Researcher: The target is the UPF0305 protein Metlim_2984 from Methanoplanus, possibly a single domain of it: MDTKENIERISSEMLSIEMRGALAEYLAVELLKFSMYDLQMIGARVRYDIEILPEIYRKKLRPYAEEWFFGRYHQLITKYRDGDFSKYSGPVHDIDTYRNFCMMIPEGCFKSDVNLPSFIPDDRYPSFSLFYYLLNAYAMFVLEEPGHPVGTPFPGGAVVRKTAGKYYCPIREKEEEIPNSICNFCPALQDPDYL

The starting design is an 89-residue minibinder: RRYKYYFSFRDLSNPKNALLITAMYAEGMSREEVIKYLRKVFDRYPDSVKEILKNQEEEMIRIMKEDLGMSDEEVKEFMDMLKGVVYGN

This is the structural model for those sequences.
Amino acid sequence: MDTKENIERISSEMLSIEMRGALAEYLAVELLKFSMYDLQMIGARVRYDIEILPEIYRKKLRPYAEEWFFGRYHQLITKYRDGDFSKYSGPVHDIDTYRNFCMMIPEGCFKSDVNLPSFIPDDRYPSFSLFYYLLNAYAMFVLEEPGHPVGTPFPGGAVVRKTAGKYYCPIREKEEEIPNSICNFCPALQDPDYL
Amino acid sequence: RRYKYYFSFRDLSNPKNALLITAMYAEGMSREEVIKYLRKVFDRYPDSVKEILKNQEEEMIRIMKEDLGMSDEEVKEFMDMLKGVVYGN
């Protein structure tokens, strides 16, 4: 199955899922198809992406950049292996937003507006974008958390914060014109201090 | 200074974003430090940085003035440093 067919299959299969526990299980099964070599290349890309940034910001960002992919990946796979999805009973909370997210995935994976590192072939970029979207589906529609974890630092000192049970993100509304941005589907509200 | 800069963290490998983040932090760095980080971006993405200077310089200047709040003098100094790195000055 070629990469485009696989991504379209996953989008279609995710569209049919209505329960959080079933979604978590589906995501774990699909994410386990990424080999250790794939994960090593994704990790190398994360390091490559931040290595050129000013030291003050890079030091703050590095733990959160790695957490976006590998912290959440590890958590999901551990829960899958332990059979610990019982805590995610009930339906996906915002099913209309979830379905719009699923329908976006194929276009998001194939629309490239970034430069790729030389060690990542052009034909692997859609699969790495799929990895990103599957993990964010777990965060946003199973865990009901922001795509960027609480504490994620932005240039200039703003952070994703949780206050009184709600999440606030400095760039939520700034990403509205980007159809494949996860911010369009994110439970975080725009931080009013950063309009 | 309050920043109005837009980028997705998915797009951190975009060399234009790396240059603009360096511009944001330039106020707190020496000229040598700014040149060091501009050199890192250019060494990593030489063709992309050259293309940015040829085709996107006006957009970068607009962002630095309008979104980063840089003065005409600060923008000129930053762009001169970047051109120095790229063209061998």

How does it sit?

Modeller: All structures and binding outcomes here are computed, not measured. The binder's Phe9, in helix 1, lies among the target's Leu61, Trp68, His148 and Thr152. Helices 2 and 3 cover the target's Ile52, Leu53 and Pro54, while the binder's opening loop reaches the target's Pro155, Gly156 and Lys174.

Researcher: The first candidate is Ser13Asn, in helix 1. The serine only grazes the target's Arg45, Asp49 and Val114. Should I expect a boost in binding?

Modeller: Yes, a boost is likely. Asparagine rests against the target's Asp49 and Asn115 and hydrogen-bonds to the Asn115 backbone, probably because its amide reaches farther than serine's hydroxyl. This becomes the running best.

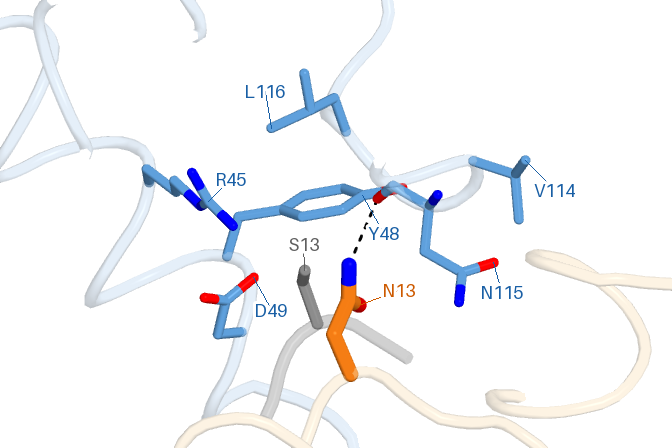
Ser13Asn near the target's Asp49 and Asn115, with the old side chain gray, the new one orange and target residues blue. Dashes in these pictures mark polar contacts in a single prediction; the text goes by what most predictions agree on, which may be fewer bonds.

Researcher: In the opening loop, Tyr6 lies against the target's Ala158, Ile171 and Tyr194. Describe how Tyr6Ile binds compared with the running best.

Modeller: It is predicted to bind more weakly. Isoleucine trades those partners for the target's Lys174, and the binder's Asn13 loses its packing against Asn115. In this setting, the smaller side chain seems not to make up for the ring.

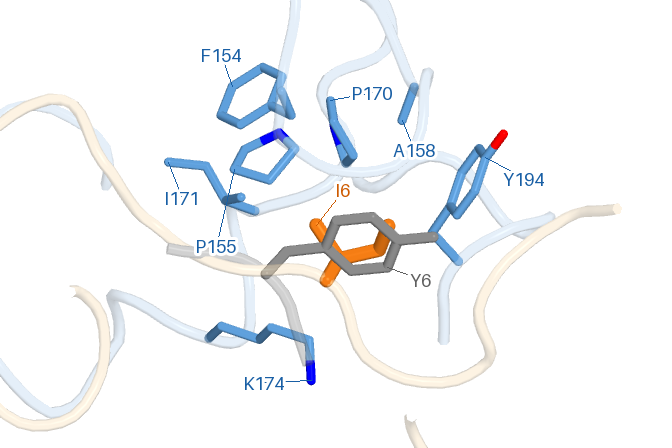
Tyr6Ile with the target's Ala158, Ile171, Lys174 and Tyr194.

Researcher: What happens with Tyr3Asp + Ser8Lys + Phe9Tyr? On the target, Tyr3 touches Gly156, Ser8 hydrogen-bonds to Glu175, and Phe9 nestles among Leu61, Trp68, His148, Thr152 and Phe154.

Modeller: Binding probably deteriorates sharply, and the binder shifts position. Asp3 has no lasting contact, Lys8 skims the target's Lys174 and Glu175, and Tyr9 is out of the pocket, brushing Glu175 and Glu177. A hydroxyl may be unwelcome in that largely nonpolar pocket, but no single replacement can be blamed.

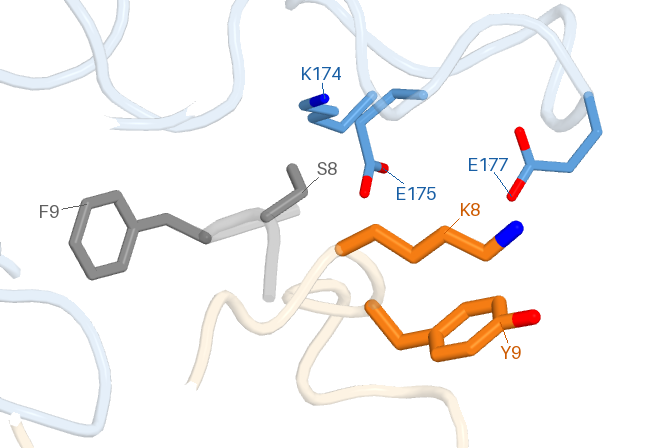
Phe9Tyr and Ser8Lys near the target's Lys174, Glu175 and Glu177, with the old binder overlaid on the new pose.

Researcher: Arg10, in helix 1, makes only glancing contact with the target's Tyr132, Tyr133 and Asn180. What's the verdict on Arg10Glu?

Modeller: Unfavourable, with much weaker predicted binding. Glutamate does hydrogen-bond to the target's Tyr132 and the Ile182 backbone, and packs against Ser181. However, the charge is reversed near the target's Glu175, and repulsion may outweigh those gains.

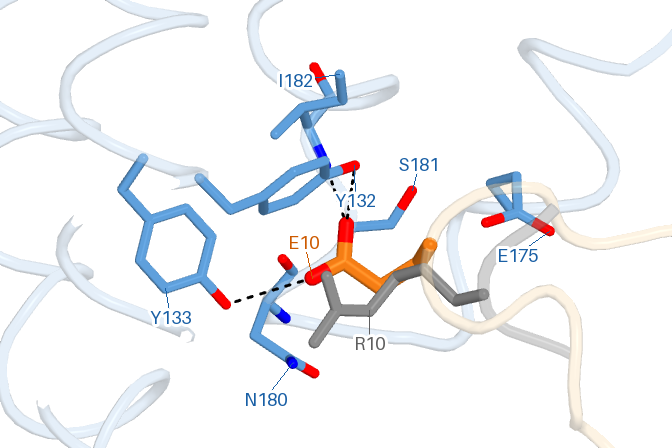
Arg10Glu with the target's Tyr132, Glu175, Ser181 and Ile182.

Researcher: Thr22, in helix 2, just brushes the target's Pro54. Should I expect Thr22Ile to help?

Modeller: No, expect a decline. Isoleucine settles against Pro54, but the binder's Phe9 loses the target's Phe154, and Asn13 loses both its packing and its hydrogen bond with Asn115. The local gain appears to cost more elsewhere.

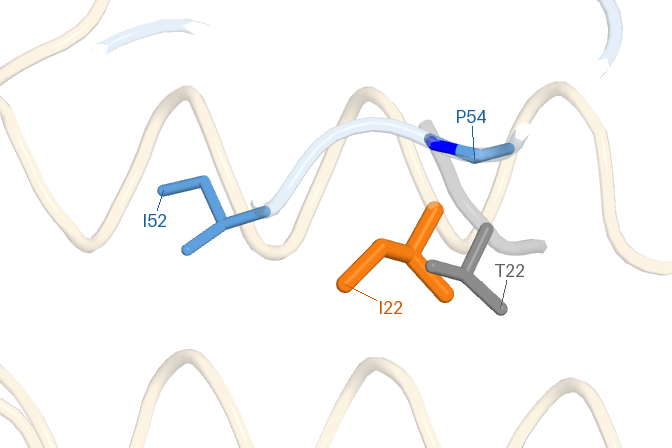
Thr22Ile beside the target's Ile52 and Pro54.

Researcher: Leu12, in helix 1, contacts the target's Leu61. Describe how Leu12Phe compares with the running best.

Modeller: Its modelled binding is weaker. The ring lies against the target's Asp49 and Trp68 instead, and Asn13 again stops packing against Asn115. Placed this way, the extra bulk may unsettle its neighbour.

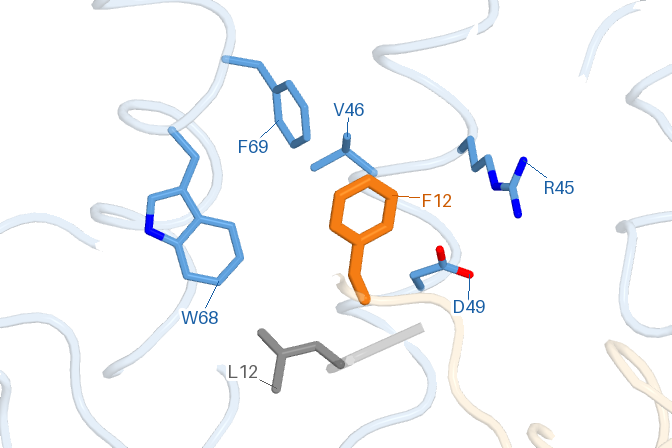
Leu12Phe near the target's Asp49 and Trp68, with the old binder overlaid on the new pose.

Researcher: What happens with Tyr6Leu + Tyr25Leu + Arg44Met? Tyr6 still touches the target's Ala158, Ile171 and Tyr194. Tyr25, in helix 2, covers Pro54, Ile56, Tyr57 and Pro155 and hydrogen-bonds to the Gly156 backbone. Arg44, in helix 3, lies along Tyr48 and Ile52, bonds to the Tyr48 backbone and forms a salt bridge with Glu51.

Modeller: Binding probably deteriorates greatly. No reliable arrangement of the complex emerges, so there are no new contacts to read. These nonpolar side chains cannot keep the hydrogen bonds or salt bridge, though their separate costs are unknown.

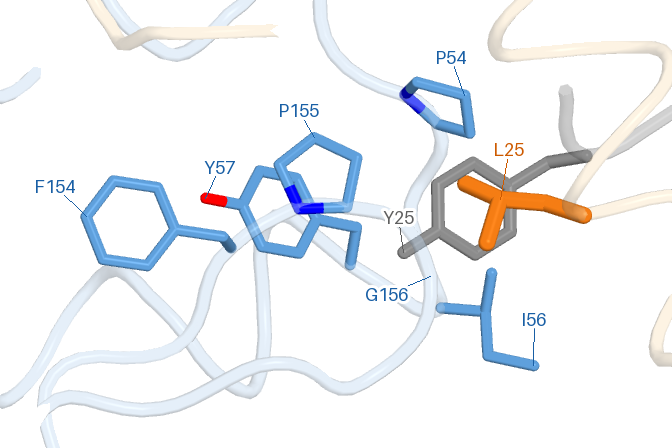
Tyr25Leu with the target's Pro54, Ile56, Tyr57, Pro155 and Gly156.

Researcher: Ser48, in the binder's helix 4, has no consistent target contact. What's the verdict on Ser48Ala?

Modeller: Strongly unfavourable in the prediction, which cannot place the binder with confidence. The contacts don't explain this. The hydroxyl might support the binder's own fold, but that is a guess.

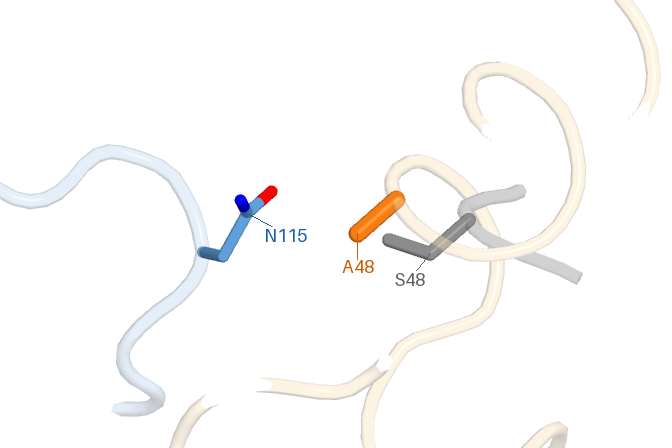
Ser48Ala with the target's Asn115.

Researcher: Should I expect a boost from Leu12Phe + Gly28Glu + Leu38Ile? Leu12 touches the target's Leu61, Gly28 in helix 2 grazes its Ile56, and Leu38 in helix 3 makes no regular contact with it.

Modeller: Yes, a boost is likely, and all three join the running best. Phe12 now lies among the target's Leu53, Tyr57, Leu61 and Pro155, a nonpolar patch suited to a ring. Glu28 still only grazes Ile56, and Ile38 stays off the interface. Since Leu12Phe alone fared worse, its companions may change how it sits, but the credit belongs to the set.

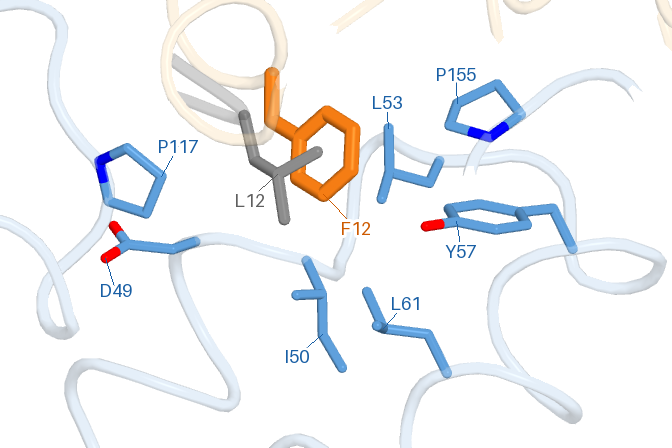
Leu12Phe among the target's Leu53, Tyr57, Leu61 and Pro155.

Researcher: In this background, Tyr6 rests on the target's Tyr194. Describe how Tyr6Ile compares with the running best now.

Modeller: It is predicted to bind more tightly, and it is kept. Isoleucine packs against the target's Pro170 and Ile171, and its backbone hydrogen-bonds to Lys174, although Phe12 loses Leu61. The tyrosine had less to give up this time, and the isoleucine sits differently, which may explain the reversal.

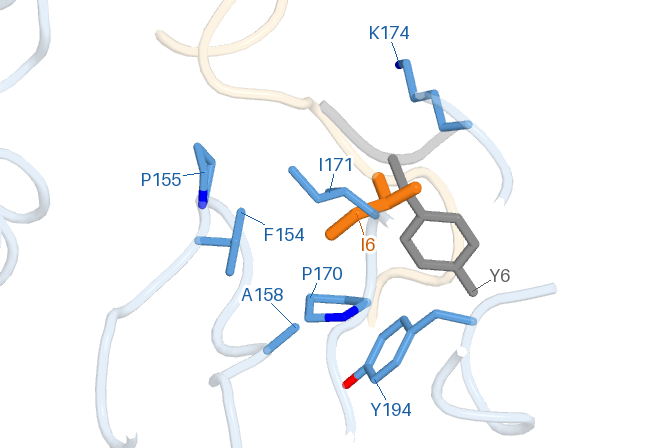
Tyr6Ile with the target's Pro170, Ile171, Lys174 and Tyr194.

Researcher: Ile21, in helix 2, sits against the target's Leu53 and Pro155. What happens to binding with Ile21Gly?

Modeller: It probably falls steeply. Glycine hardly reaches the target's Pro54. The binder's Ser8 also loses Ile171 and its hydrogen bond to Glu175, and Phe9 loses Thr152. Removing the side chain likely leaves a cavity and loosens the helix.

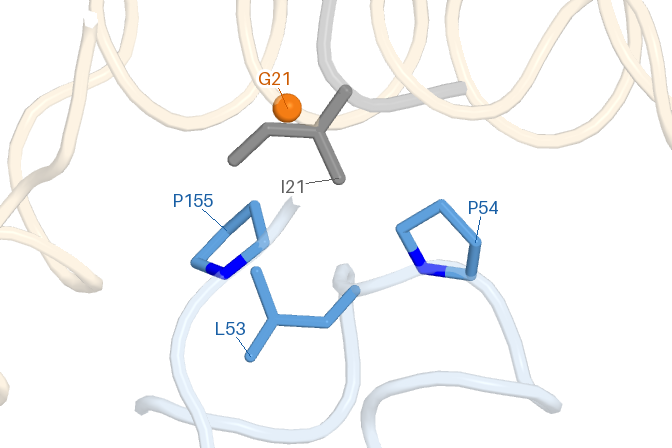
Ile21Gly with the target's Leu53, Pro54 and Pro155.

Researcher: Lys40, in helix 3, touches the target's Ile52 and hydrogen-bonds to the Glu51 backbone, but lies near the similarly charged Arg58. What's the verdict on Lys40Leu?

Modeller: Unfavourable, with weaker binding expected. Leucine keeps Ile52 but cannot make the hydrogen bond, and the binder's Ile6 loses its bond to Lys174. Relieving the charge repulsion apparently doesn't repay those losses.

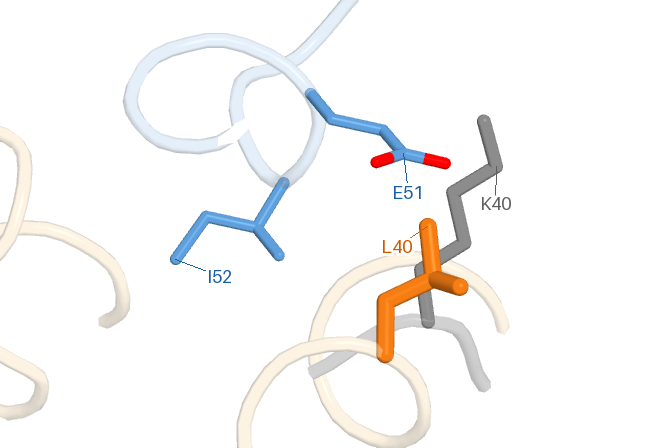
Lys40Leu beside the target's Glu51 and Ile52.

Researcher: Met24, in helix 2, lies across the target's Pro155 and Gly156. Should I expect Met24Val to boost binding?

Modeller: No, expect a large decline. Valine keeps only Pro155. Despite some new contacts elsewhere, the binder's Ser8, Phe9 and Arg10 lose packing against Ile171, Phe154 and Glu175, respectively. A short, branched side chain probably cannot span this loop as methionine does.

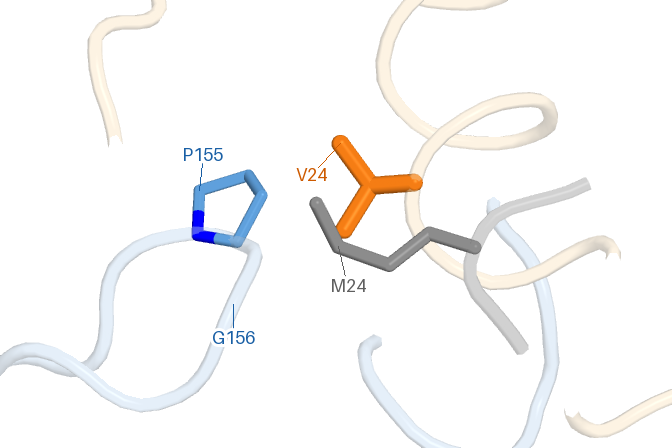
Met24Val beside the target's Pro155 and Gly156.

Researcher: Tyr25 still covers the target's Pro54, Ile56, Tyr57 and Pro155 and bonds to the Gly156 backbone. Describe how Tyr25Ser compares with the running best.

Modeller: Weaker binding is predicted. Serine retains only Pro54. It has a hydroxyl too, but presumably needs the ring's length to reach Gly156 and its breadth to cover the patch.

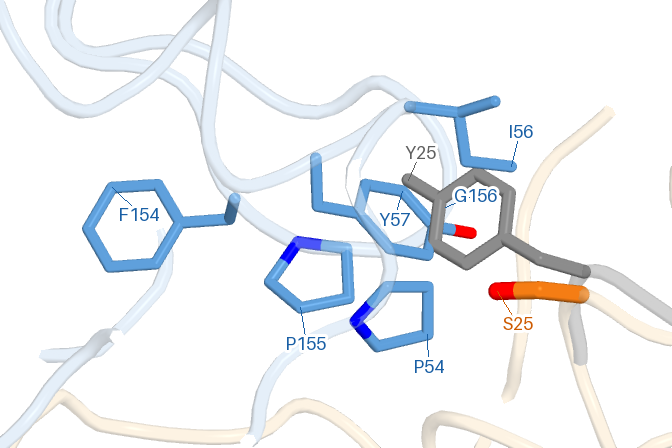
Tyr25Ser with the target's Pro54, Ile56, Tyr57, Pro155 and Gly156.

Researcher: Ala18, in helix 2, scarcely meets the target's Ile52. What happens with Ala18Leu?

Modeller: Binding probably improves, so this is carried forward. Leucine packs against Ile52, and the binder's Ile21 gains contact with Pro54. The longer nonpolar side chain seems to fill spare room.

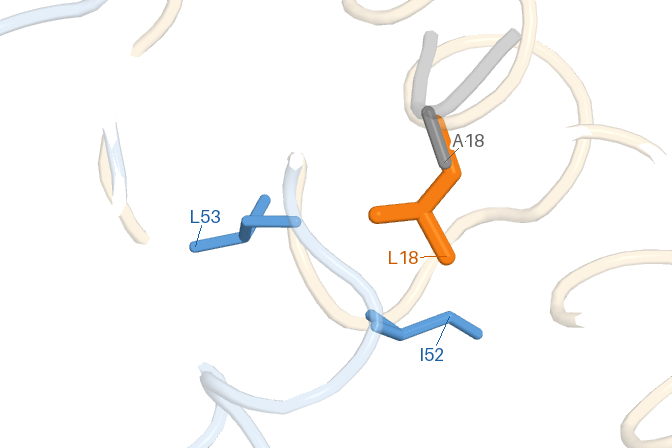
Ala18Leu beside the target's Ile52 and Leu53.

Researcher: Which design comes out best overall?

Modeller: The one with Tyr6Ile + Leu12Phe + Ser13Asn + Ala18Leu + Gly28Glu + Leu38Ile. It has a confidently modelled interface and far better predicted binding than the start: RRYKYIFSFRDFNNPKNLLLITAMYAEEMSREEVIKYIRKVFDRYPDSVKEILKNQEEEMIRIMKEDLGMSDEEVKEFMDMLKGVVYGN

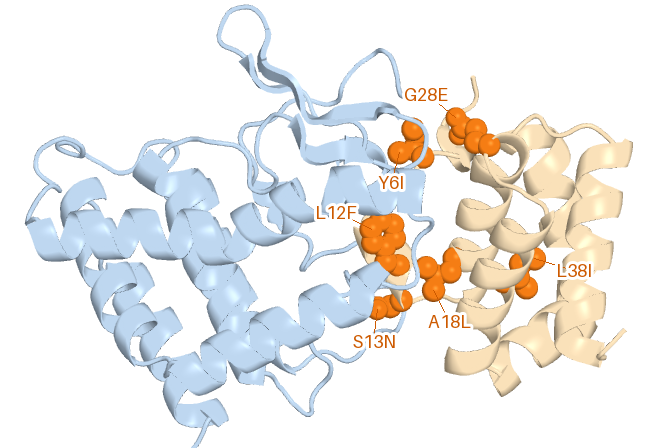
The final complex, with the target pale blue, the binder pale orange and side chains that differ from the start as orange spheres.

Researcher: What does this target want from a binder?

Modeller: The predictions favour a nonpolar centre. The binder's Phe9 fills the pocket by the target's Leu61 and Trp68. Phe12, Ile21, Met24 and Tyr25 gather around the target's Pro155, offering rings or sizeable hydrophobic side chains, while Leu18 covers Ile52.

Around that, they favour polar groups with enough reach: Asn13 for the backbone of the target's Leu116 and Pro117, Arg10 for a salt bridge with Glu175, and Lys40 and Arg44 for the backbone of Glu51 and Tyr48.

They argue against shrinking binder positions 21, 24 or 25, making position 10 acidic, or putting Ile at 22, Leu at 40 or Ala at 48. Ile6 and Phe12 appear in improved candidates only alongside other changes, so each replacement needs judging in its own background.